# Pairing a minibinder with the strand edge of a UspA domain

An exposed strand edge poses a mixed chemical problem. Its backbone offers hydrogen bonds that water already satisfies, while the surface around it combines nonpolar patches with charges that are costly to bury. The target here, a UspA domain-containing protein from Actinomycetes, presents such an edge beside a helix and a long loop.

Target sequence: MKQWRTIVVGVDGSPGSRKALAWAAAEAATHGTELIVLNVWEHTLLPPAGSVSVSERYVPEQSQRTADELLQVIKEELGEQPAVLVQPVVKQGRPAKVLIEESADADLLVVGERGHGGFAGLVLGSVSQHVSAYAKCAVVVVR

Starting minibinder, 72 residues: SEDERYALAGVERLPGGWVRAAVFDREAGTYEIYPFLERRRPPEIRRIVRRVLAGEATEEERKELVRYLRRR

All structures and binding outcomes here are computed, and none is measured. Each step edits the template, meaning the best design so far, and edited positions always belong to the binder.

## The pairing strand and its neighbours

Step 1 changes threonine 30 to asparagine and tyrosine 31 to phenylalanine. Predicted binding is improved, and both edits enter the template. They sit in the binder's third strand, which pairs with the target. Asn30 rests against target Gln92 as threonine did. Phe31 gives up hydrogen bonds to target Ser55, Tyr58 and Gln92, but stays against Tyr58, Val59 and Pro60 and adds Glu56. Binder Trp18 also reaches target Lys75. The hydroxyl appears dispensable, though neither edit can be credited alone.

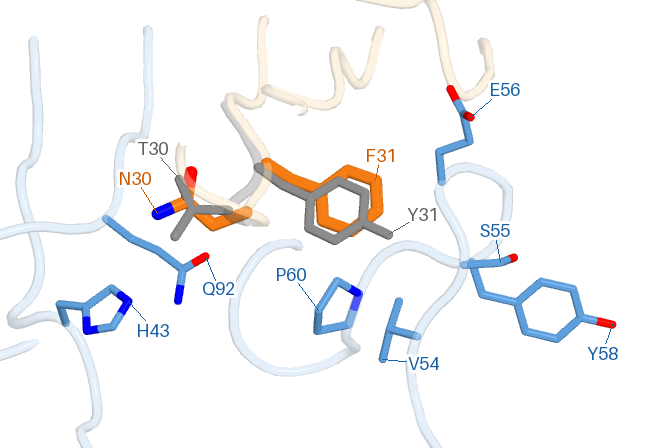
Threonine 30 to asparagine and tyrosine 31 to phenylalanine, with old side chains gray, new ones orange, and target residues including Ser55, Tyr58, Pro60 and Gln92 blue. Only one of the repeated predictions is pictured each time, with dashes for its possible hydrogen bonds; the description keeps to bonds found in a majority of the models.

Step 2 changes valine 11 to leucine, glycine 29 to asparagine and glutamate 44 to serine. The modelled interface improves, and all three are kept. Asn29, in the third strand, meets target Val54, where glycine made no lasting contact. Position 11 in the first strand and position 44 in the first helix have no stable target partner before or after. The added packing may help, but so may effects within the binder.

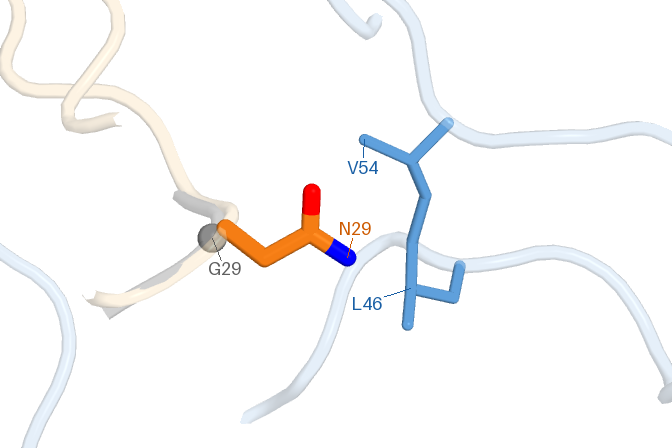
Glycine 29 to asparagine, beside target Leu46 and Val54.

Step 3 changes proline 35 to leucine and arginine 41 to leucine. Predicted binding is sharply reduced, so the template stands. Leu35 keeps the third strand's packing against target Ala67, Leu71 and Pro88, and its backbone hydrogen bond moves from Gln87 to Pro88. In the following loop, Leu41 loses arginine's salt bridge to target Glu34, packing against Leu85 and hydrogen bond to the Val86 backbone. Some third-strand packing elsewhere also goes, but the arginine looks the likelier cost.

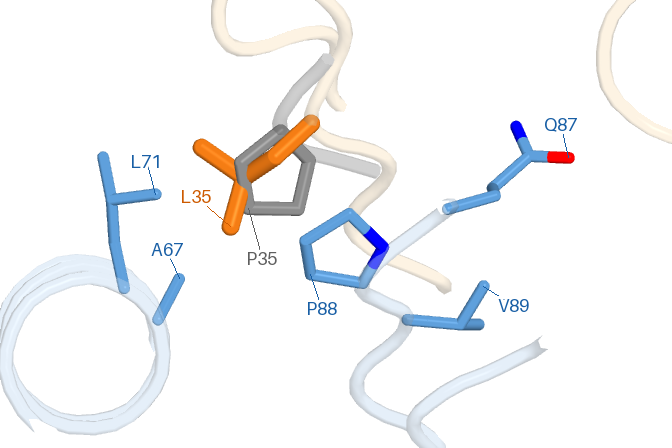
Proline 35 to leucine, among target Ala67, Leu71, Gln87 and Pro88.

Step 4 changes tryptophan 18 to aspartate, asparagine 30 to histidine and isoleucine 33 to methionine. The modelled interface deteriorates badly, and the edits are dropped. The variant cannot be placed reliably, so only the old contacts offer clues. Binder Trp18, in the second strand, covers target Leu71 and Pro88, while Asn30 meets target Gln92 and Ile33 fits against target Ser63, Ala67 and Val90. Aspartate probably suits the tryptophan's nonpolar patch poorly, although its share is not isolated.

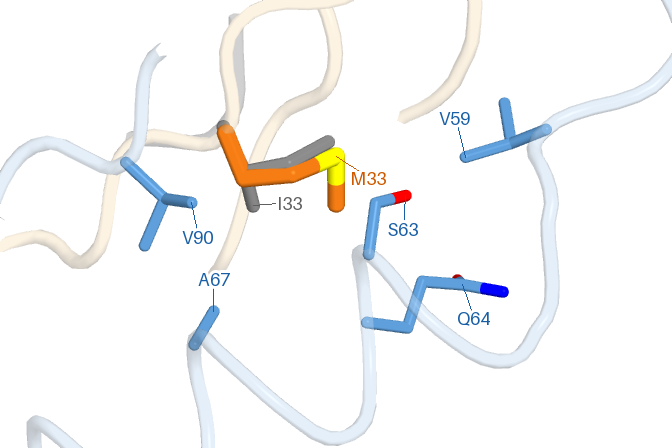
Isoleucine 33 to methionine, laid onto the template's pose near target Ser63, Ala67 and Val90.

Step 5 changes tryptophan 18 to alanine and isoleucine 33 to serine. Predicted binding is greatly reduced, and neither edit is kept. No dependable arrangement of the complex emerges. Both edits remove nonpolar bulk that lies against the target helix carrying Ser63, Ala67 and Leu71, which plausibly leaves too little buried surface to seat the binder's sheet.

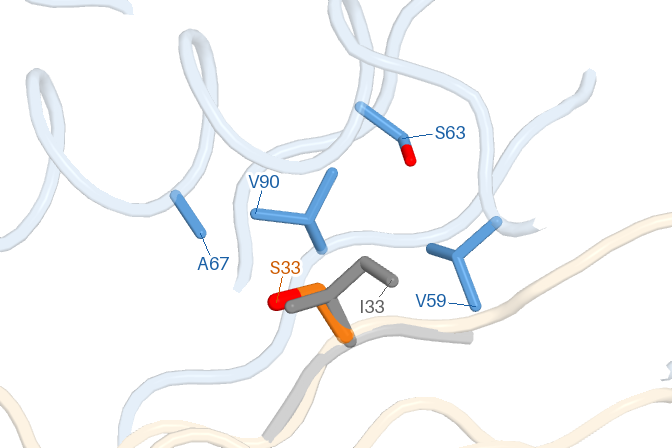
Isoleucine 33 to serine, overlaid on the template's pose with target Val59, Ser63, Ala67 and Val90.

Step 6 changes alanine 7 to asparagine and asparagine 30 to tyrosine. The modelled interface deteriorates severely, leaving the template as it is. Binder Ala7, in the first strand, only grazes target Glu56, and binder Asn30 leans on target Gln92. The variant's position on the target is uncertain, and these modest contacts do not explain so large a loss.

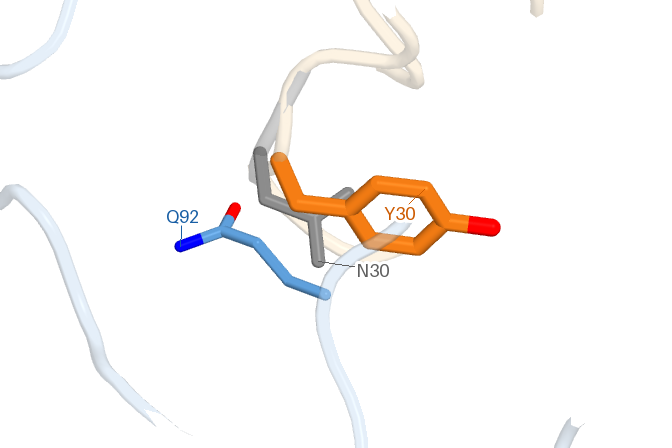
Asparagine 30 to tyrosine, placed on the template's pose beside target Gln92.

## The polar rim and the far end of the strand

Step 7 changes arginine 20 to leucine, arginine 39 to asparagine and arginine 72 to lysine. Predicted binding is reduced, and the set is discarded. In the second strand, Leu20 touches target Val59 and Gln64 but cannot replace arginine's hydrogen bond to Gln64 or salt bridge to Asp68. Loop residue Asn39 loses target Gln81, while terminal Lys72 still pairs with target Glu102. The binder shifts, gaining hydrogen bonds through its Gly10 and Glu12 but breaking the salt bridge from its Arg26 to target Glu56. The new contacts apparently fail to repay the old.

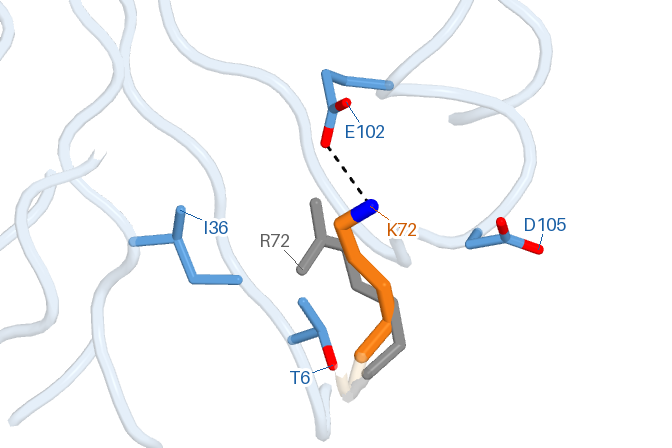
Arginine 72 to lysine, with target Thr6, Ile36, Glu102 and Asp105.

Step 8 changes proline 35 to leucine alone. The modelled interface improves, and Leu35 joins the template. Packing against target Ala67, Leu71 and Pro88 persists, and a hydrogen bond to the Pro88 backbone replaces the one to Gln87. Unlike proline, leucine has a backbone NH to donate, which probably extends the strand pairing. Binder Gly16 and Leu37 also gain contact with target Gln81. This points to the arginine edit as the liability in step 3.

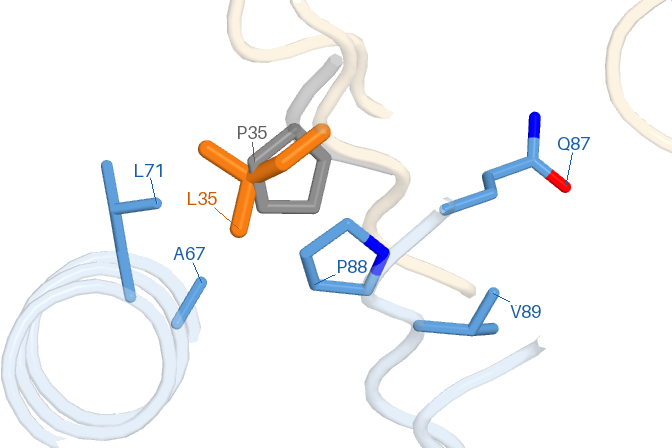
Proline 35 to leucine, facing target Ala67, Leu71, Gln87, Pro88 and Val89.

## The nonpolar face of the sheet

Step 9 changes phenylalanine 24 to leucine. Predicted binding is essentially unchanged, and the template retains Phe24. From the second strand, either side chain lies against target Val54 and Glu56, suggesting that a nonpolar group serves here without being aromatic.

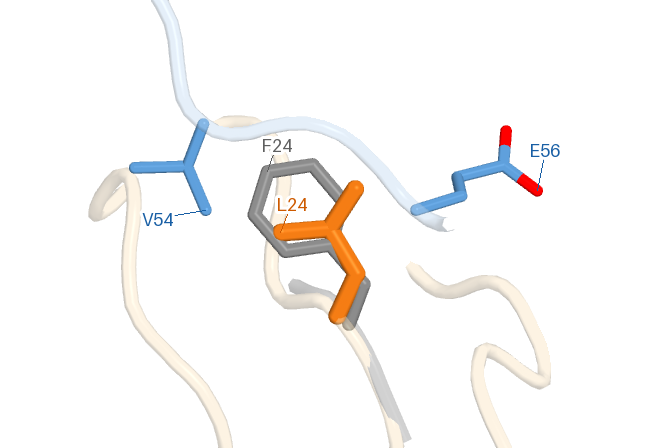
Phenylalanine 24 to leucine, next to target Val54 and Glu56.

Step 10 changes phenylalanine 31 to leucine and isoleucine 33 to phenylalanine. The modelled interface deteriorates markedly, and both are set aside. Binder Phe31 spans target Val54, Tyr58, Val59 and Pro60, whereas leucine reaches only Pro60. Phe33 keeps the backbone pairing with target Val90 but trades Ala67 for Gln64, and binder Arg72 loses its salt bridge to target Glu102. Moving the ring along the strand seems to spoil the fit, even though both positions stay nonpolar.

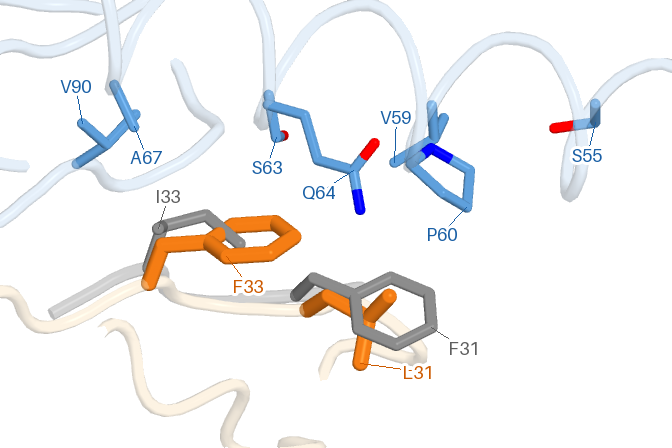
Phenylalanine 31 to leucine and isoleucine 33 to phenylalanine, near target Val59, Pro60, Ser63, Gln64 and Ala67.

Step 11 changes alanine 7 to arginine, asparagine 29 to tryptophan and phenylalanine 31 to serine. Predicted binding is strongly reduced, and the template stays. No trustworthy placement is found. Binder Ala7 and Asn29 only brush the target's long loop, while Phe31 is spread across it. Small, polar serine probably cannot fill that role, though the bulky newcomers may also interfere.

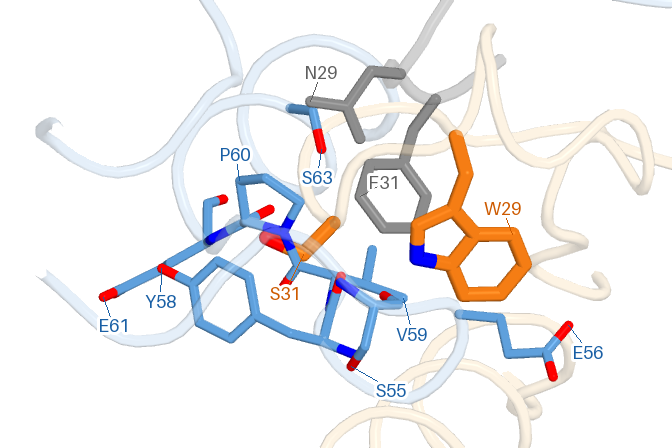
Phenylalanine 31 to serine and asparagine 29 to tryptophan, laid onto the template's pose near target Glu56, Tyr58, Val59 and Pro60.

Step 12 changes tryptophan 18 to valine and phenylalanine 31 to valine. The modelled interface deteriorates greatly, and neither edit is carried forward. The new contacts are too uncertain to read. Valine generally suits strands, but it is probably too short to cover target Leu71, Lys75 and Pro88 from position 18, or the target loop from position 31.

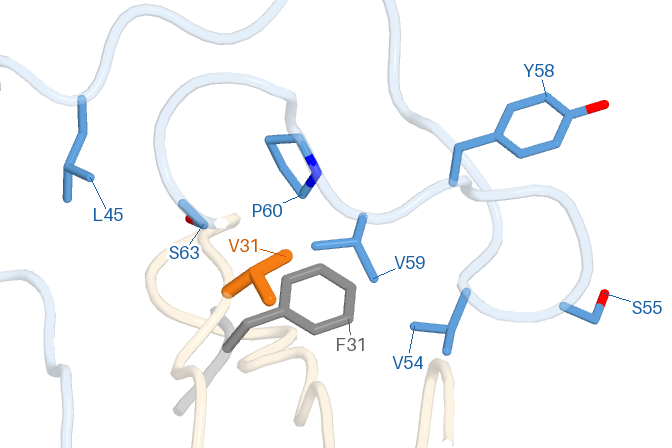
Phenylalanine 31 to valine, with target Val54, Tyr58, Val59 and Pro60.

Step 13 changes tryptophan 18 to asparagine. Predicted binding is much reduced, so tryptophan remains. Asn18 still touches target Leu71 but no longer Lys75 or Pro88, and binder Gly16 and Leu37 let go of target Gln81. A new contact from binder Phe24 to target Ser55 does not compensate. This single edit isolates position 18, where the broad indole likely both buries target surface and steadies its neighbours.

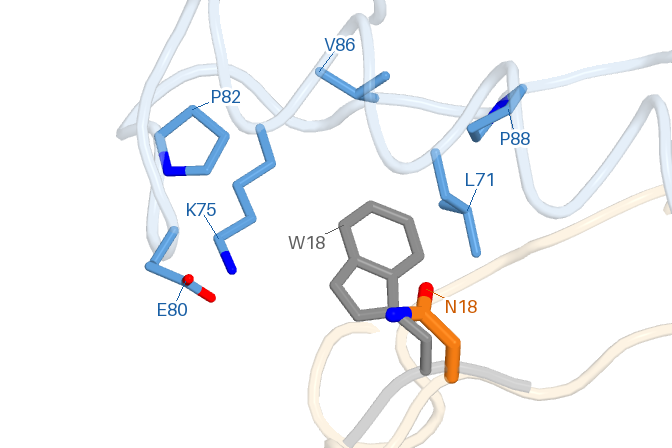
Tryptophan 18 to asparagine, beside target Leu71, Lys75 and Pro88.

Step 14 changes phenylalanine 31 to leucine, isoleucine 33 to phenylalanine and arginine 39 to serine. The modelled interface deteriorates steeply, and the template is retained. The variant has no well-defined placement. Binder Arg39 only skims target Gln81 in this template, so the pair of edits shared with step 10 is the more plausible cause.

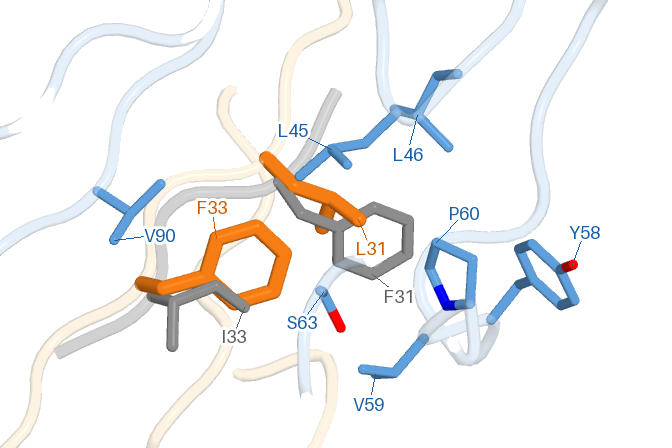
Phenylalanine 31 to leucine and isoleucine 33 to phenylalanine, among target Tyr58, Val59, Pro60, Ser63 and Val90.

## The arginine loop and the tail

Step 15 changes arginine 41 to isoleucine. Predicted binding is heavily reduced, and the edit is dropped. Ile41 holds none of arginine's contacts with target Glu34, Leu85 and Val86. Binder Arg40 also slips off target Leu85, and binder Arg72 off target Ile36, although binder Ile33 gains packing against target Val90. As with leucine in step 3, a nonpolar side chain seems unable to replace arginine's reach, charge and hydrogen bonding.

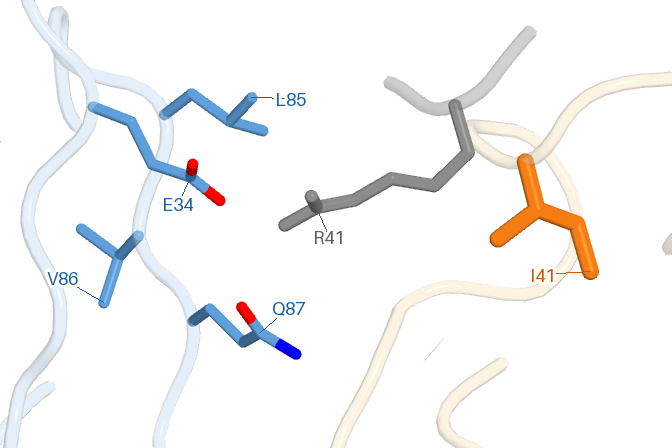
Arginine 41 to isoleucine, with target Glu34, Leu85, Val86 and Gln87.

Step 16 changes glutamate 32 to glutamine, arginine 41 to lysine and arginine 72 to asparagine. The modelled interface deteriorates sharply, and none is adopted. Gln32, in the third strand, still lies against target Lys91 but forfeits the salt bridge. Lys41 keeps its charge yet merely brushes target Gln87, and Asn72 loses the pairing with target Glu102. Binder Arg40 loosens as well. Lysine may be a poor substitute for arginine here, but the losses cannot be separated.

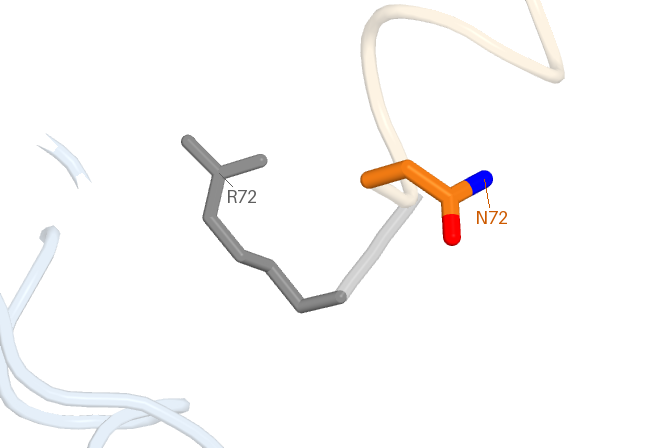
Arginine 72 to asparagine, with the old binder laid onto the new pose and no target residue near enough to draw.

## The interface as a whole

The best design is the template from step 8, carrying Leu11, Asn29, Asn30, Phe31, Leu35 and Ser44. Its predicted binding is greatly improved over the start, and its interface is modelled with confidence.

Final sequence: SEDERYALAGLERLPGGWVRAAVFDREANNFEIYLFLERRRPPSIRRIVRRVLAGEATEEERKELVRYLRRR

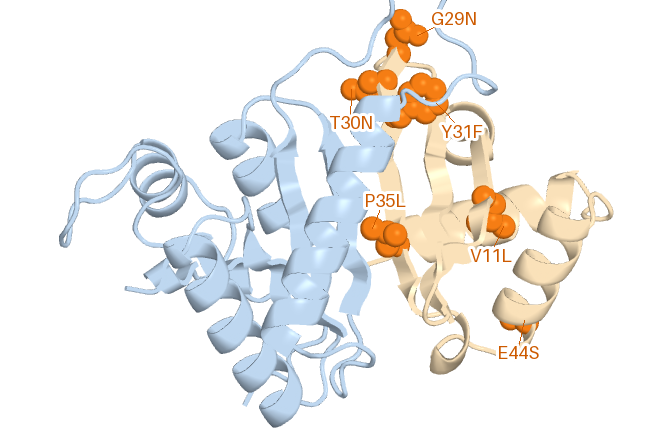
The final complex, with the target pale blue, the binder pale orange and side chains that differ from the start as orange spheres.

The predictions favor a binder strand whose backbone pairs with target Val90 and Pro88, with isoleucine at position 33 and leucine rather than proline at 35. They favor large aromatics around it: binder Trp18 over target Leu71, Lys75 and Pro88, and binder Phe31 against the long loop. Support for Phe31 and Ile33 comes only from combined edits, while position 24 accepts phenylalanine or leucine.

At the rim, the models prefer arginine at binder position 41, reaching target Glu34 and the Val86 backbone. Less directly, they support salt bridges from binder Arg20, Glu32 and Arg72 to target Asp68, Lys91 and Glu102, respectively. The changes to avoid, by these predictions, are shrinking the aromatics at 18 and 31, moving the ring from 31 to 33, and trading the rim's charged partners for neutral side chains.